# Nanobody substitutions against a DUF4936 domain-containing protein

The target is a DUF4936 domain-containing protein from Neisseriales.

Target sequence: MTHSLYLYYQVAVPDARLYQTVQALQQELCARCGVSARLLRRRDDPTTWMEVYEGIADDAVFAATLAEAEQRHSIAALSGPRHAEWFQPLDEAGPEP

Starting nanobody, numbered sequentially along the chain: QVQLQESGGGLVQAGGSLRLSCAASGTTSSDYNAGWYRQAPGKERELVASILSNGRTNYADSVKGRFTISRDNAKNTVYLQMNSLKPEDTAVYYCAVAVLVNKDYLEIEAYWGQGTQVTVSS

Predicted structure:
Amino acid sequence: MTHSLYLYYQVAVPDARLYQTVQALQQELCARCGVSARLLRRRDDPTTWMEVYEGIADDAVFAATLAEAEQRHSIAALSGPRHAEWFQPLDEAGPEP
Amino acid sequence: QVQLQESGGGLVQAGGSLRLSCAASGTTSSDYNAGWYRQAPGKERELVASILSNGRTNYADSVKGRFTISRDNAKNTVYLQMNSLKPEDTAVYYCAVAVLVNKDYLEIEAYWGQGTQVTVSS
């Protein structure tokens, strides 16, 4: 079973450095952790960005890797405060393999 | 064409306070997001505080509890109140605003001020 991480923040003023930095961060995490990643913007609010990471096999390892990479890229200086929400698949009662 | 004029910078002793102002001209709309950024010598420009058109605020961790961003829509002005200043707050401070110029394509234009120097002596 793998988990997903939804990471969002408010981009009050656009900055091309932020987009480039998130792309580099996501490419790194995909390569190091085997996750898939997307970068989304709220449909009705162009200031809300969401980074999506899926296929997380070990939450503690991924969280540590993400935190280290965020620090090295100084991403919070560009994005502002980052809000993370962890999700797991809804289990279907009684499905057999 | 939105133009931004920062004011309120200067030299202050550690522990002191300053209030930065950013007056926006070229628009009468208050429907914009704004932010204060800073750049210390040899460092990348970083977000200090932001305020959305709906009033929601965000702060860099390094300034939380010490700095307050606010806006006065009647004066079309954004403020940064800086309390308990530290030498590490020394930087050029820039105001920026973002205006939604095309709702159909969600097109945003960003405008930047020229910067105001804040120097905090120990």

All structures and outcomes here come from computed predictions of the interface, not from binding measurements.

## Y59I

Y59I, in the nanobody's CDR2, is predicted to leave binding about the same. Tyrosine only grazes target P81, as does isoleucine, so the ring and hydroxyl seem to contribute little. The starting design remains the parent sequence, against which the next candidate is compared.

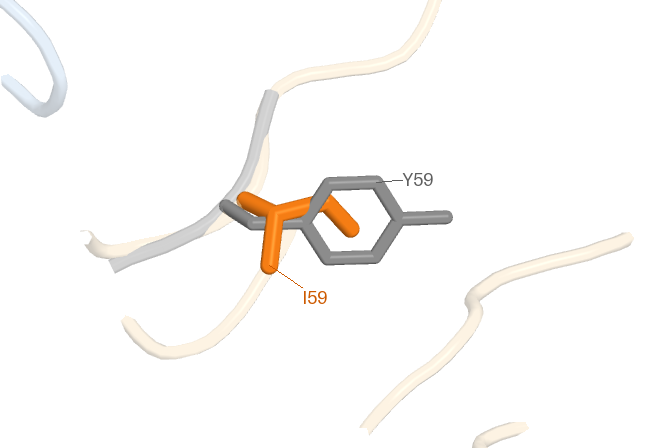
Y59I, with no target residue near enough to draw; close-ups show the old side chain in gray, the new one in orange and target residues in blue. Here and below, any dashes link polar atoms that lie close in one sampled model; the description keeps to bonds found in a majority of the models.

## L52E

L52E, also in CDR2, is predicted to impair binding severely. Leucine rests against target A12, whereas the glutamate candidate has no reliable placement on the target. A carboxylate is costly to strip of water, and alanine's methyl group probably offers no compensation. Leucine stays.

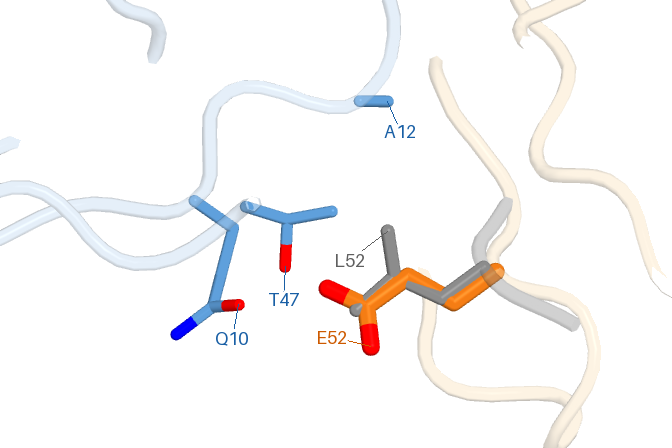
L52E laid onto the parent's pose, with target Q10, A12 and T47.

## N33T

The CDR1 substitution N33T is computed to be strongly unfavorable. Asparagine lies against target A12 and hydrogen-bonds to its backbone; with threonine, the complex cannot be modelled with confidence. Threonine is polar too, but its shorter, branched shape may fit poorly here. The parent sequence keeps N33.

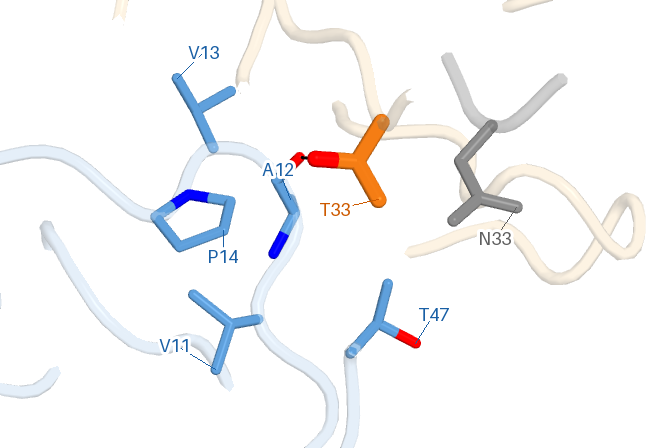
N33T beside target V11, A12, V13, P14 and T47.

## L52F

With L52F, the nanobody is predicted to bind better. Where leucine meets only A12 on the target, phenylalanine covers Q10, V11, A12 and T47. The broad, flat ring plausibly buries more of this uncharged patch. This candidate becomes the parent sequence.

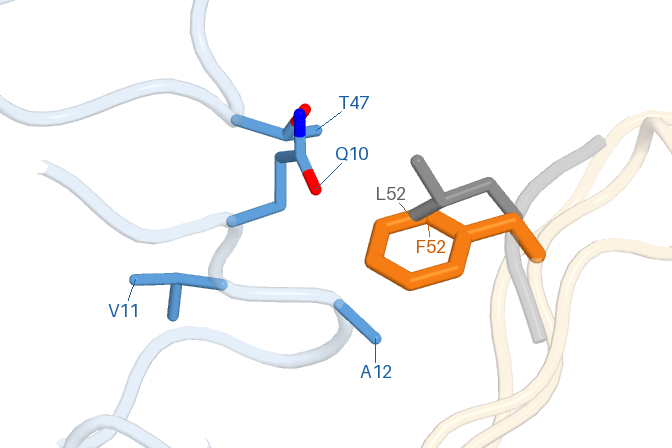
L52F with target Q10, V11, A12 and T47.

## N58Q

N58Q, in CDR2, is predicted to improve binding. Glutamine preserves asparagine's contact with target P81 and adds a hydrogen bond to the backbone of target Q10, probably because its extra methylene carries the amide farther. Nanobody A110 also comes to rest against target P14. Q58 is carried forward alongside F52.

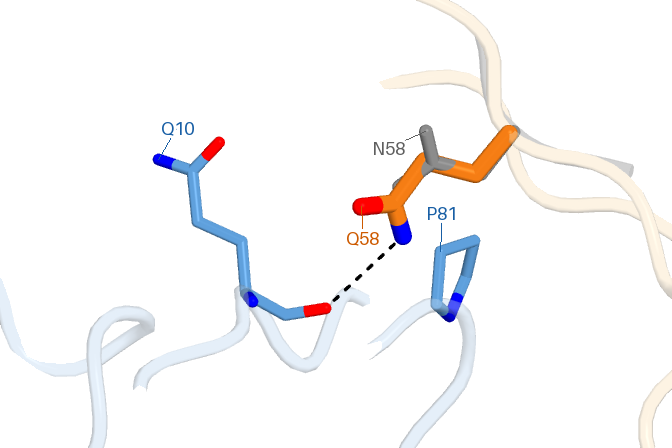
N58Q with target Q10 and P81.

## A96V

The candidate carrying A96V, at the base of CDR3, is predicted to bind much worse. Both residues touch target V13, but with valine, nanobody E46 loses contact with target A77 and nanobody A110 with target P14. The added methyl groups may crowd V13 and shift the partners. Alanine is retained.

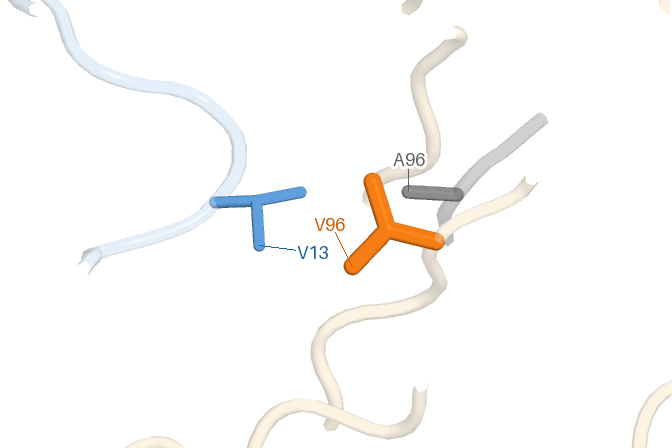
A96V next to target V13.

## G35S

G35S, at the end of CDR1, is computed to be strongly favorable. Glycine hardly reaches target V13, while serine sits against it. Nanobody framework residue Y37 now hydrogen-bonds to the backbone of target V13 and D15 and leans on D15. The bond from nanobody Q58 to target Q10 disappears, as does the contact of nanobody A110 with target P14.

Serine may fill a small gap and seat the target loop better against Y37, outweighing those losses. The parent sequence now carries S35, F52 and Q58.

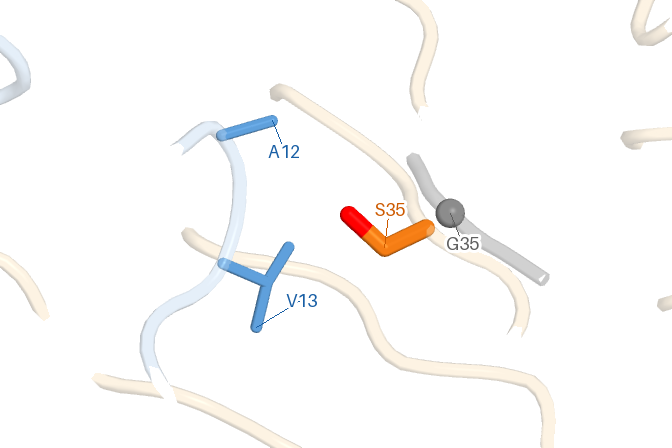
G35S with target A12 and V13.

## A34M

Predicted binding is worse with A34M in CDR1. Alanine and methionine both have only marginal contact with target A12 and V13, so the contacts do not explain the decline. The substitution is dropped.

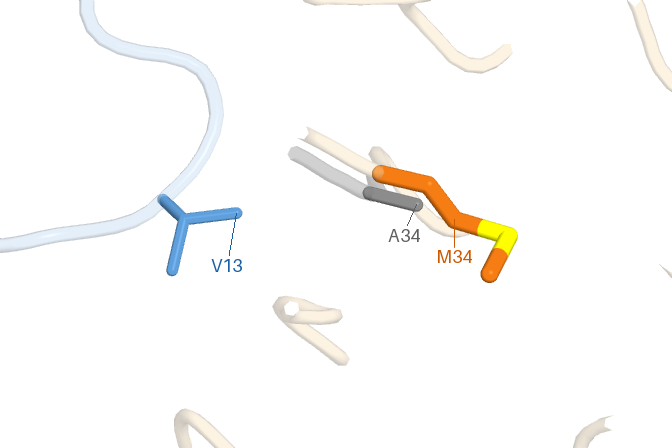
A34M near target V13.

## Q58L

Q58L is predicted to impair binding greatly. In this parent sequence, glutamine only skims target Q10 and P81. Leucine presses more closely on P81, and nanobody N33 regains a hydrogen bond to the backbone of target A12. However, nanobody S35 loses its contact with target V13, and nanobody Y37 loses both its packing and its hydrogen bond with target D15.

The local hydrophobic gain seems to come at the cost of a better fit elsewhere. Q58 stays.

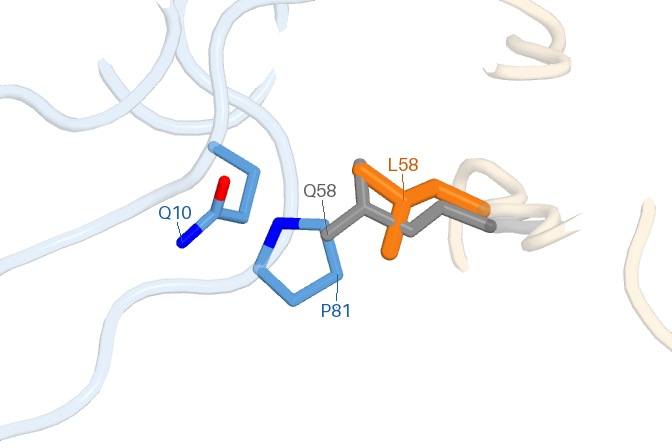
Q58L with target Q10 and P81.

## N33P

N33P is computed to be highly unfavorable. Proline touches target A12 just as asparagine does. Nanobody E44 gains packing against target R17, and the contacts of nanobody Q58 with target Q10 and nanobody A110 with target P14 return. But nanobody S35 leaves target V13, and Y37 no longer bonds to the target backbone at V13 or D15.

Like threonine, proline is bulky close to the main chain, which may disturb how CDR1 meets the target loop. Asparagine is kept.

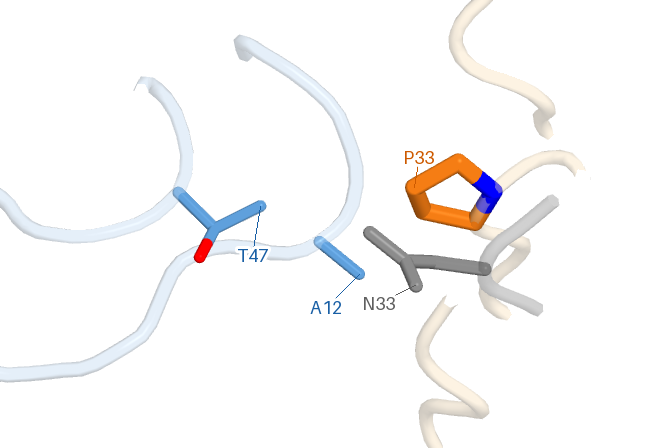
N33P with target A12 and T47.

## F52L

The reversion F52L is predicted to bind far worse. The ring's coverage of target Q10, V11, A12 and T47 gives way to a model with no dependable binding orientation. Leucine supported a complex in the starting design, so the ring may matter more now that S35 and Q58 are present. F52 remains.

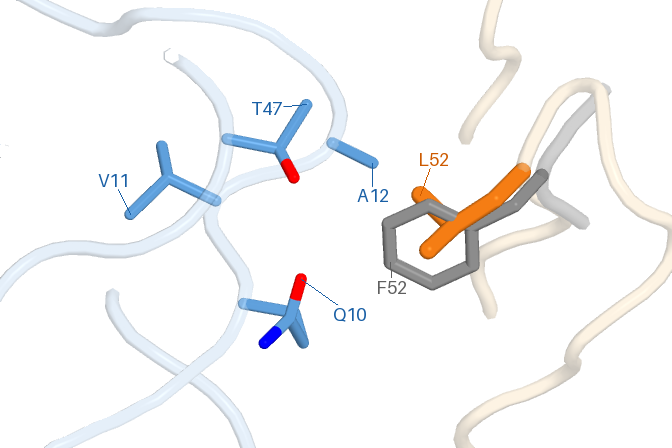
F52L with target Q10, V11, A12 and T47.

## Y105S

Y105S, in CDR3, is computed to be roughly neutral. Tyrosine and serine each just brush target R41, suggesting that this side chain lies outside the working interface. The parent sequence is unchanged.

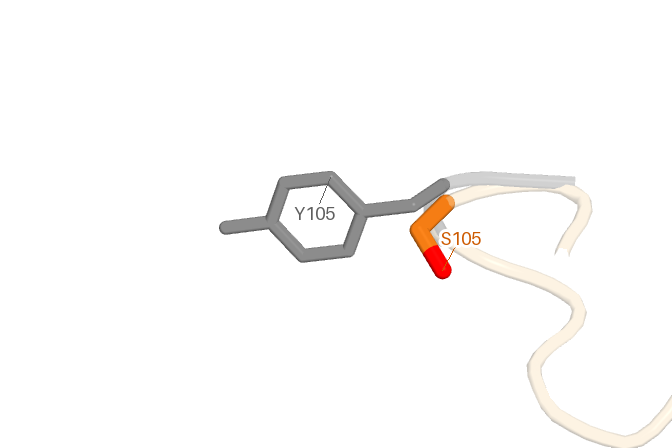
Y105S, with no target residue close enough to be shown.

## S35M

S35M is predicted to impair binding sharply. Serine fits against target V13, but methionine yields no trustworthy complex. Although a hydrophobic side chain suits valine chemically, this one is probably too long for the space. Serine stays.

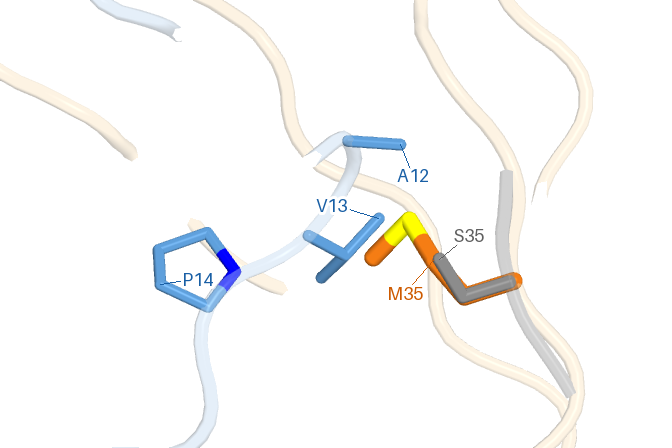
S35M superimposed on the parent's pose, with target A12, V13 and P14.

## R56Y

With R56Y in CDR2, the nanobody is predicted to bind much worse. Arginine hydrogen-bonds to target Q10, which tyrosine scarcely reaches. Nanobody N33 recovers its bond to the backbone of target A12, but nanobody S35 loses target V13 and Y37 loses its bonds to the target backbone at V13 and D15.

Arginine's long, flexible hydrogen-bond donor may help hold the whole arrangement in a way that a rigid ring cannot. R56 is retained.

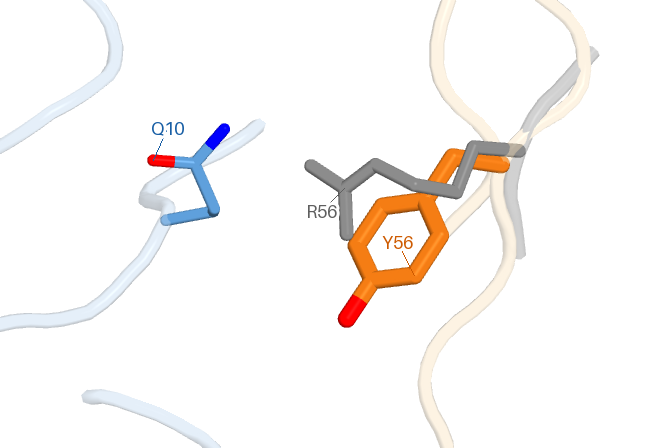
R56Y beside target Q10.

## A34F

A34F makes little difference to predicted binding. Like alanine, phenylalanine stays at the fringe of target A12 and V13. Since this large ring is tolerated, size alone cannot account for the earlier methionine result. The parent sequence keeps alanine.

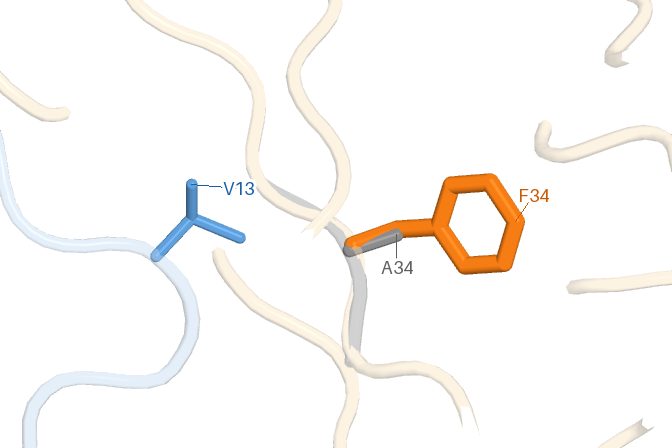
A34F near target V13.

## F52V

F52V is computed to be very unfavorable. Phenylalanine spans target Q10, V11, A12 and T47, whereas the valine candidate cannot be placed convincingly. Together with the leucine results, this suggests that the patch needs a broad side chain as well as a hydrophobic one. The substitution is discarded.

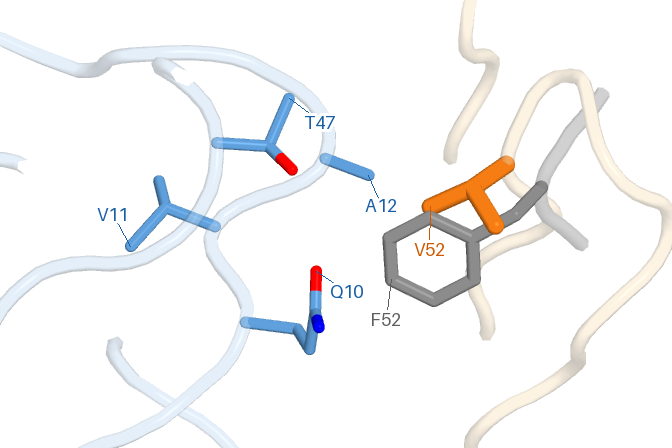
F52V with target Q10, V11, A12 and T47.

## S35L

S35L is predicted to impair binding severely. Serine's contact with target V13 is replaced by an uncertain model of the complex, as with methionine. The likely reading is a narrow size window: glycine leaves a gap, serine fills it, and larger residues overfill it. Serine is kept.

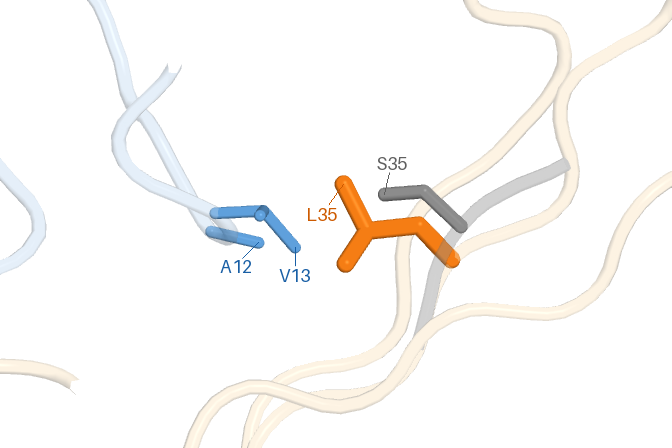
S35L with target A12 and V13.

## The resulting design

The best design overall carries G35S, L52F and N58Q. Its interface is modelled with confidence, and it is predicted to bind far better than the starting nanobody.

Final sequence: QVQLQESGGGLVQAGGSLRLSCAASGTTSSDYNASWYRQAPGKERELVASIFSNGRTQYADSVKGRFTISRDNAKNTVYLQMNSLKPEDTAVYYCAVAVLVNKDYLEIEAYWGQGTQVTVSS

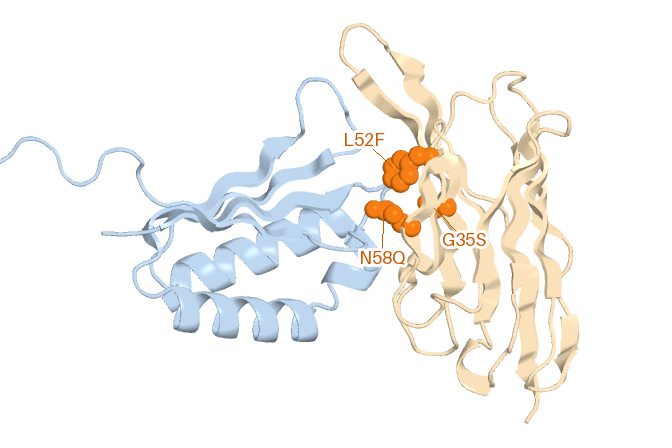
The whole final complex, with the target in pale blue, the nanobody in pale orange and the side chains that differ from the start as orange spheres.

## What this target wants from a binder

The predictions favor a close fit around the target's V11 to D15 loop. Nanobody S35, A96 and A98 surround target V13 with small side chains, while Y37 hydrogen-bonds to the loop's backbone. Heavy predicted losses from substitutions at 33, 56 and 58 coincide with losing the S35 contact and Y37's bond to target D15, so this arrangement appears worth protecting.

Nearby, the predictions favor asparagine at nanobody position 33 against target A12, an aromatic ring at 52 across target Q10, V11, A12 and T47, and arginine at 56 to bond with target Q10. Glutamine fares best of the residues tried at 58, although its direct contact is slight in the final model.

Other modelled contacts were never tested by substitution. Nanobody E44 and R45 form salt bridges with target R17 and D15, respectively, and the backbone of R45 bonds to R17 despite their like charges. Nanobody E46 touches target A77, and L47 pairs with it backbone to backbone. In CDR3, L106 lies against target D44 and P46 and bonds through its backbone to target R41, while I108 covers target P14 and P46.

The predictions argue against residues larger than serine at nanobody position 35, valine at 96, smaller aliphatic or acidic residues at 52, threonine or proline at 33, tyrosine at 56 and leucine at 58. The substitutions tried at the peripheral positions 34, 59 and 105 bring no predicted gain, and methionine at 34 is computed to be unfavorable.